Design review of a minibinder against a thioredoxin-dependent peroxiredoxin

A loop phenylalanine, accompanied by two tryptophans, marked the binding site on this target, a thioredoxin-dependent peroxiredoxin from Actinomycetota. Nothing here was measured; every structure and outcome was computed.

Target sequence: MPAEVGDRAPDFTLPADSWEREVSLEEVLREGPVVLFFYPGDWSSVCTDQLDEVQDNLQEFSRRGARVLAISVDSPWSHRAWAEARGITFPLLSDFLRGVARDYGVLNERGFAERAYFVIDRDGRIRARRVERTPRDRPPLERVLGDLDGLL

Starting binder, 69 residues: SKDEEMIREVVRLGKEPAEKALPAGKDAVDKELRFAFRQAYKAYGLEKRPDVAKELKKALEEAYKEVTQ

The two are predicted to dock like this:
């Protein structure tokens, strides 16, 4: 069942930049709301542009008390290499078995995540859900921040 | 069987990143396939199913040979 606005966000614990370091949604939510990005994969030009924009504006998320997490099917080593190459400092999480993308209803038939974001409040409820119409579409940062402002 | 289907799927999912890792060397290929093993081991409770874990490990070792040949 896809996760909808108003539902509790499906919990997860996923590897970040190595198989030994994991990030738990429940634990991150104790520190504040979460903006959760799904993206098709590391190294694509559209995904690079999107994550660079998020990184360049990371202070706008932190000013609103939010943490940013991003999920793709790529391995932790791909994530680490890509984050180092781009200067990304927020967690890139590895959904290797595609279970989290499936739980959130964003897994495509080709076996990777659609470009999407979710705004999740501290209580673990989904307050905004957007799946982009095409892989080339990036969510406008202004809209993502506006959805986050809706929590305040 | 469900176990055989799971093993084939995990091998399929692990081979793609392993093949992409080949330019970085055989150690990188090995790391990707060991990651695949550990993810499946945790997700499918293979601690309690050592025969299935052994078969999965063997299948991923064969995938390593295929990728690095």
């Amino acid at each position: 069942m896809p996760a909808e606005v108003g539902d509790r966000a499906p919990d997860f614990t996923l590897p970040a930049d190595s198989w030994e370091r994991e990030v738990s949604l429940e634990e991150v939510l104790r520190e504040g709301p979460v903006v959760l990005f799904f993206y098709p994969g590391d190294w694509s030009s559209v995904c690079t542009d999107q994550l660079d924009e998020v990184q360049d504006n990371l202070q706008e998320f932190s000013r609103r008390g939010a943490r940013v997490l991003a999920i793709s099917v790529d391995s932790p080593w791909s994530h680490r290499a890509w984050a180092e190459a781009r200067g990304i400092t927020f967690p890139l999480l590895s959904d290797f078995l595609r279970g989290v993308a499936r739980d959130y209803g964003v897994l495509n038939e080709r076996g990777f995540a659609e470009r999407a974001y979710f705004v999740i409040d501290r209580d673990g409820r989904i307050r905004a859900r957007r799946v982009e119409r095409t892989p080339r579409d990036r969510p406008p940062l202004e809209r993502v921040l506006g959805d986050l402002d809706g929590l305040l | 069987s469900k176990d055989e289907e799971m093993i084939r799927e995990v091998v399929r999912l692990g081979k793609e990143p392993a093949e992409k890792a080949l330019p970085a060397g055989k150690d990188a290929v090995d790391k990707e396939l060991r990651f695949a093993f550990r993810q499946a081991y945790k997700a499918y409770g293979l601690e309690k199913r050592p025969d299935v874990a052994k078969e999965l490990k063997k299948a991923l070792e064969e995938a390593y040979k295929e990728v690095t040949q």

At the start, Phe35 on binder helix 2 lay against target Pro15, Trp19, Ser75, Pro76, Trp77 and Phe96, while Leu13 on helix 1 met target Phe96, Leu97 and Arg98. Each round made substitutions in the best design so far, called the template, and was judged against it.

1. The variant with A28L and K31E, both in helix 2, was predicted to bind more tightly than the starting template. Ala28 had made no steady contact, whereas Leu28 reached target Trp77, plausibly giving the indole a larger nonpolar partner. Glu31 lay against Trp77 as Lys31 had, and binder Phe35 lost target Ser75. Neither substitution could be credited separately, and both were carried forward.

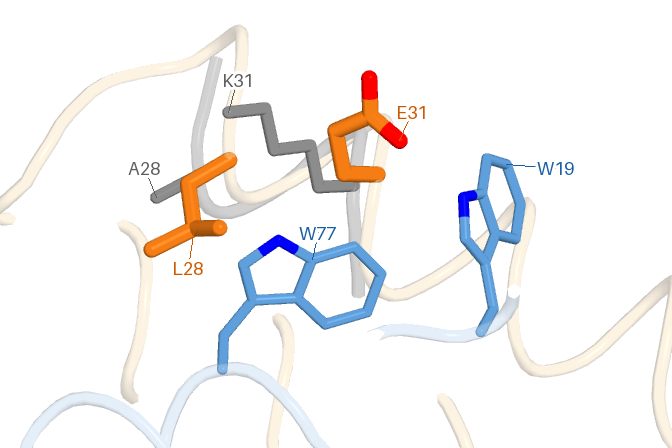
A28L and K31E beside target Trp19 and Trp77, with old side chains gray, new ones orange and target residues blue. Only one of the repeated predictions is pictured each time, with dashes for its possible hydrogen bonds; the text goes by what most predictions agree on, which may be fewer bonds.

2. With L28Y and R38G in place on helix 2, modelled binding was far worse than the template's. Tyr28 lost the leucine's contact with target Trp77, and Gly38 had no side chain to replace the arginine against target Trp19. Binder Phe35 also left Trp77. Poorer coverage of both tryptophans was a likely cause, and glycine may have loosened the helix.

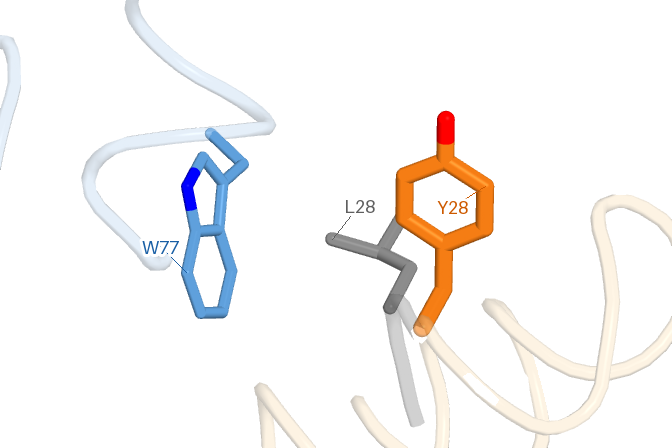
L28Y beside target Trp77.

3. When the binder underwent R38K and K42L, its complex was expected to form far less readily. In the template, Arg38 rested on target Trp19 and Lys42, a helical turn away, formed a salt bridge with target Glu22. Leucine could not supply that charge, but the variant had no reliable pose to confirm a cause.

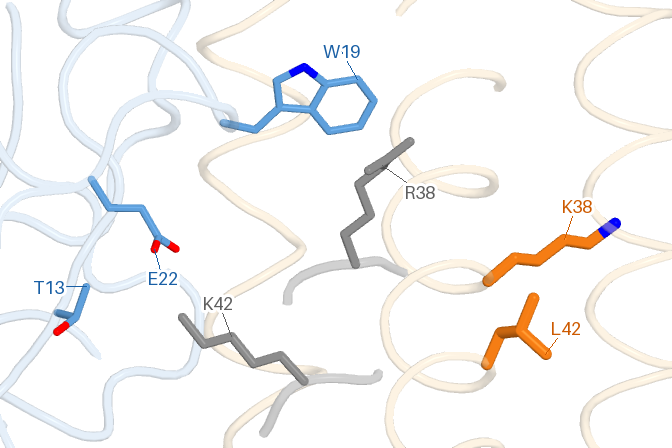
R38K and K42L near target Thr13, Trp19 and Glu22, with the variant laid onto the template's pose.

4. Edited by L28I and Q39Y, the binder was predicted to bind far less strongly. On helix 2, Leu28 had met target Trp77, and Gln39 target Phe96 and Leu97. The variant could not be placed with confidence, so crowding by tyrosine or a poor fit of β-branched isoleucine remained conjecture.

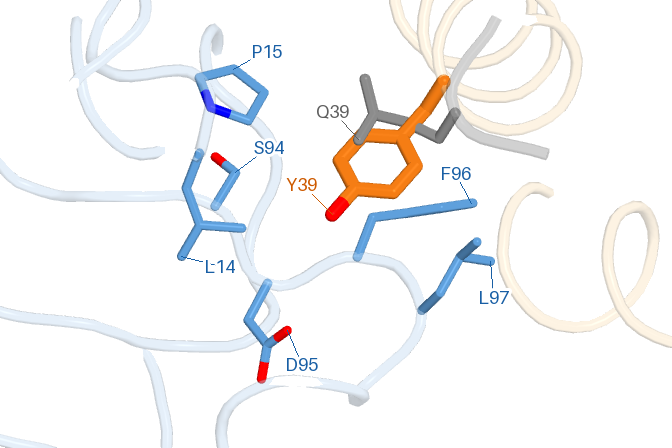
Q39Y among target Pro15, Ser94, Phe96 and Leu97.

5. Computed affinity after E16I and F35N stood below the template's. Position 16, on helix 1, only grazed target Arg98 before and after. Phe35 had spanned target Pro15, Trp19, Pro76, Trp77 and Phe96, of which Asn35 kept only Trp19, suggesting that a small amide could not cover this nonpolar patch. Binder Gln39 gained contact with Trp19 as binder Arg38 lost it.

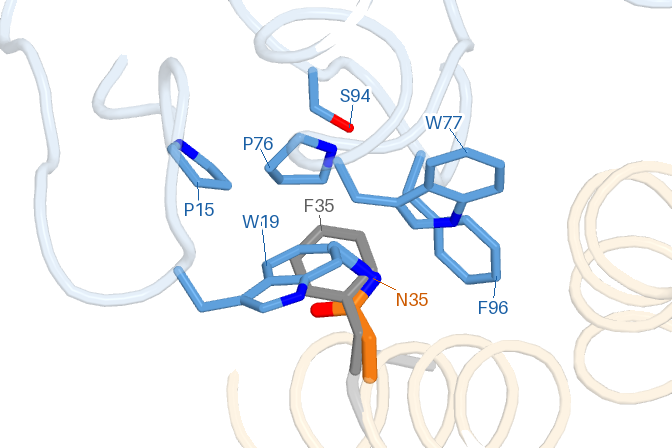
F35N among target Pro15, Trp19, Pro76, Trp77 and Phe96.

6. The variant with F35M and A43T was predicted to bind far less tightly than the template. Phe35 had nestled among the target's prolines and aromatic rings, while Ala43, farther along helix 2, only brushed target Leu97. No dependable pose emerged. Flexible methionine may have been a poor replacement for a flat ring, or threonine may have strained the helix.

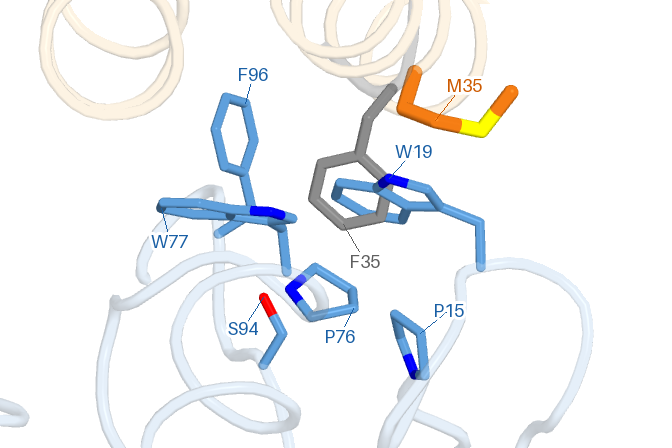
F35M among target Pro15, Trp19, Pro76, Trp77 and Phe96.

7. With R34K and A36M in helix 2, the target was predicted to be engaged far worse than by the template. Arg34 had leaned on target Trp19 and Ala36 on target Phe96. The new contacts were uncertain, though an alanine already touching that ring may have left little room for methionine.

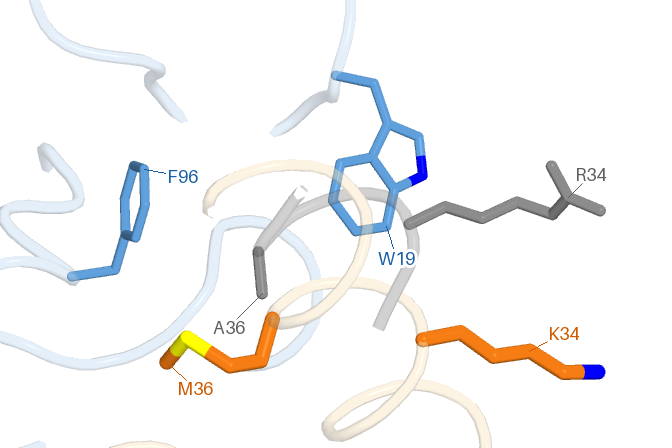
R34K and A36M beside target Trp19 and Phe96.

8. Once the binder underwent R34L and Q39N, its complex was expected to form far less readily. The substitutions removed the arginine against target Trp19 and shortened the amide side chain against target Phe96 and Leu97. Lost reach was a possible reason, but there was no trustworthy pose to test it.

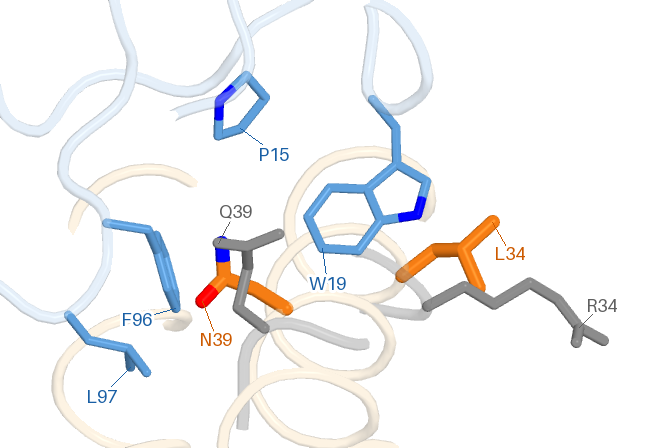
R34L and Q39N near target Pro15, Trp19, Phe96 and Leu97.

9. Carrying F35Y and Q39I, the binder was computed to bind far less strongly. Tyrosine added a hydroxyl where Phe35 had faced largely nonpolar target residues, and isoleucine put a branched side chain where Gln39 had met target Phe96 and Leu97. Either might have disturbed the fit; the variant's placement was unresolved.

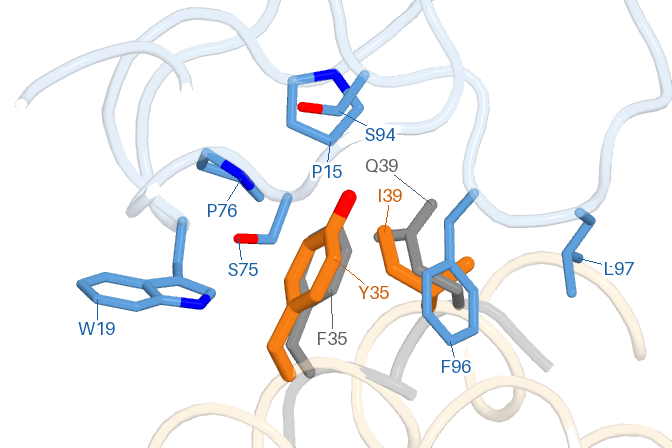
F35Y and Q39I among target Pro15, Trp19, Pro76, Phe96 and Leu97.

10. Predicted affinity after E16Q and P17D, both in helix 1, stood far above the template's. Gln16 grazed target Arg98 as Glu16 had, and Asp17 lightly touched target Ser75 and Phe96, where Pro17 had brushed only Phe96. These contacts did not explain so large a gain. Removing a proline may have relaxed the helix, although neither substitution was tested alone. Both joined the template.

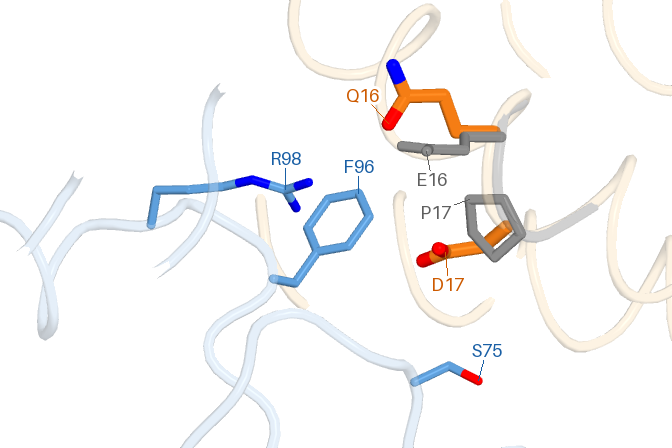
E16Q and P17D near target Ser75, Phe96 and Arg98.

11. With E32H and Q39L in helix 2, modelled binding was far worse than the new template's. There, Glu32 formed a hydrogen bond with target Ser75, and Gln39 now lay against target Pro15 and Phe96. The variant found no convincing pose. Histidine may have failed to reproduce the hydrogen bond, or leucine may have fitted poorly.

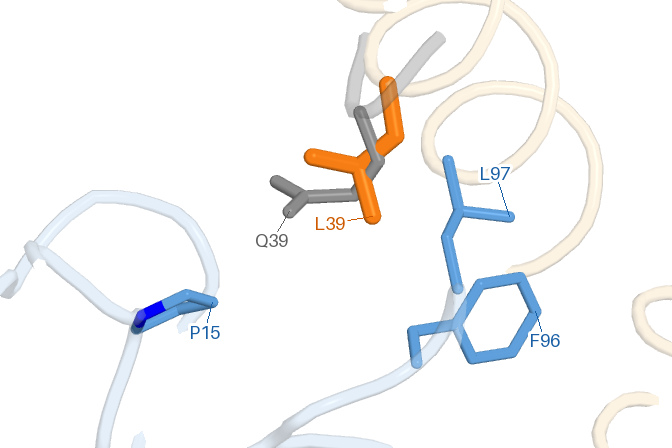
Q39L beside target Pro15, Phe96 and Leu97.

12. After the binder underwent R38M and K42T, its complex was expected to form less readily. Met38 kept the arginine's contact with target Trp19, but Thr42 lost the salt bridge to target Glu22 and made no steady contact instead. Binder Leu13 also left target Leu97. The missing charge pair was a plausible contributor.

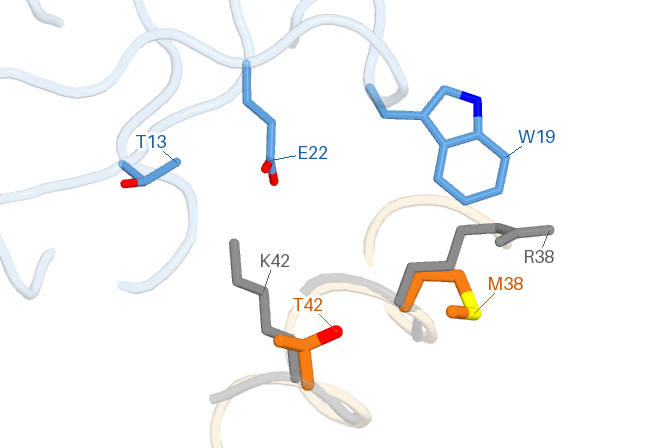
R38M and K42T near target Thr13, Trp19 and Glu22.

13. Edited by E32D and A40L, the binder was predicted to bind far less strongly. Aspartate kept the charge of Glu32 but may have been too short to reach target Ser75. Leucine added bulk on helix 2 where Ala40 had just skimmed target Leu97. Without a reliable pose, neither explanation could be checked.

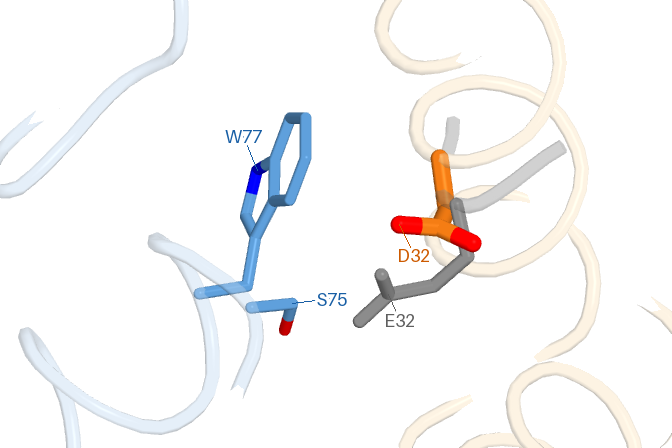
E32D near target Ser75 and Trp77, with the variant laid onto the template's pose.

14. Computed affinity after E31F and R38L fell below the template's. Phe31 settled against target Trp19, which Glu31 had only grazed in this template, and Leu38 touched that ring as Arg38 had. Binder Leu13 lost target Leu97. Added hydrophobicity around Trp19 apparently did not suffice, perhaps because arginine's flat, charged tip suited an indole better.

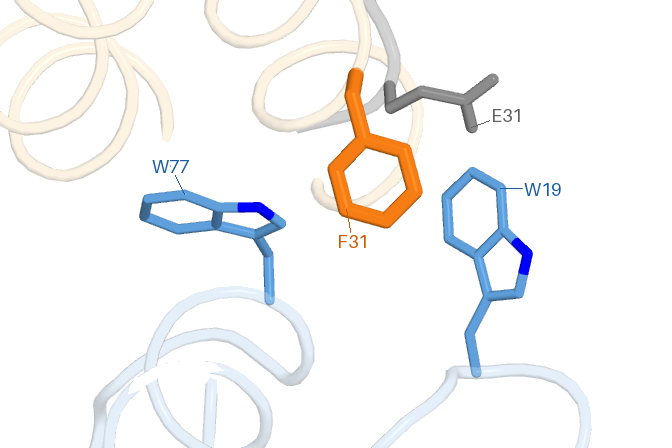
E31F beside target Trp19 and Trp77.

15. The variant with E31D and E32I was predicted to bind far less tightly than the template. Asp31 made fuller contact with target Trp19, and binder Gln39 gained target Leu97. Ile32 lay against target Trp77 but could not make the glutamate's hydrogen bond to target Ser75, a loss that may have outweighed the added packing.

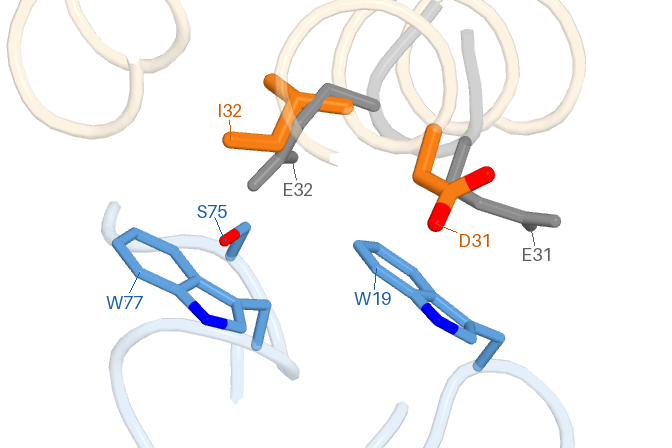
E31D and E32I near target Trp19, Ser75 and Trp77.

16. With V10W and G14L in helix 1, the target was predicted to be engaged far worse than by the template. Val10 had lightly touched target Phe96 and Leu97, and Gly14 only Phe96. The variant could not be reliably positioned; its larger side chains may have crowded that loop or the binder's own core.

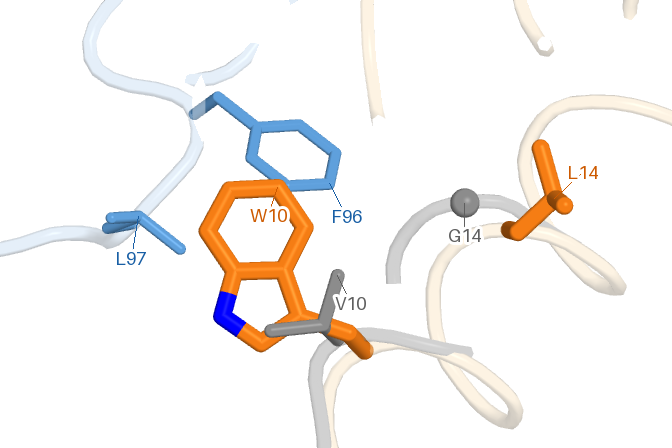
V10W and G14L near target Phe96 and Leu97, with the variant laid onto the template's pose.

The best design came from round 10. It carried E16Q, P17D, A28L and K31E, and was predicted to bind far better than the start, with a confidently modelled interface.

Final binder: SKDEEMIREVVRLGKQDAEKALPAGKDLVDEELRFAFRQAYKAYGLEKRPDVAKELKKALEEAYKEVTQ

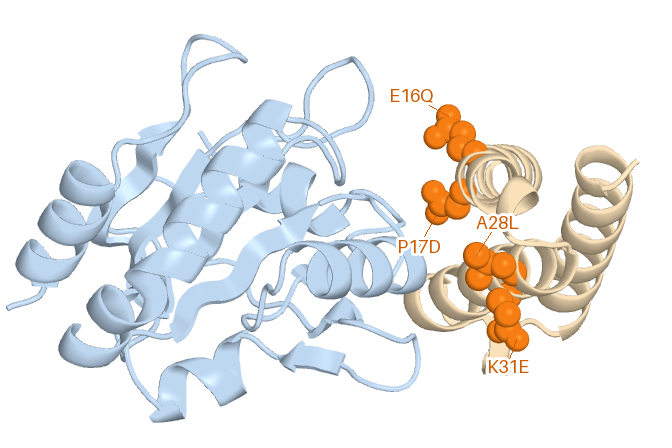
The whole final complex, with the target pale blue, the binder pale orange and side chains that differ from the start as orange spheres.

The predictions favored a binder that covered the target's aromatic patch and kept its polar partners. On helix 2, that meant phenylalanine at 35 against target Pro15, Trp19, Pro76 and Phe96, leucine at 28 against Trp77, and arginine at 38 against Trp19. Small Ala36 and the longer Gln39 met target Phe96, while Tyr44 met target Leu97. The favored polar residues were glutamate at 32 for target Ser75 and lysine at 42 for target Glu22. On helix 1, Leu13 covered target Phe96, Leu97 and Arg98, and Gln16 with Asp17 was preferred to glutamate with proline.

The predictions disfavored variants that replaced binder Glu32, Arg34, Phe35, Arg38, Gln39 or Lys42, or that enlarged the small binder residues facing target Phe96 and Leu97. Because substitutions always came in pairs, each preference at a single position remained an inference.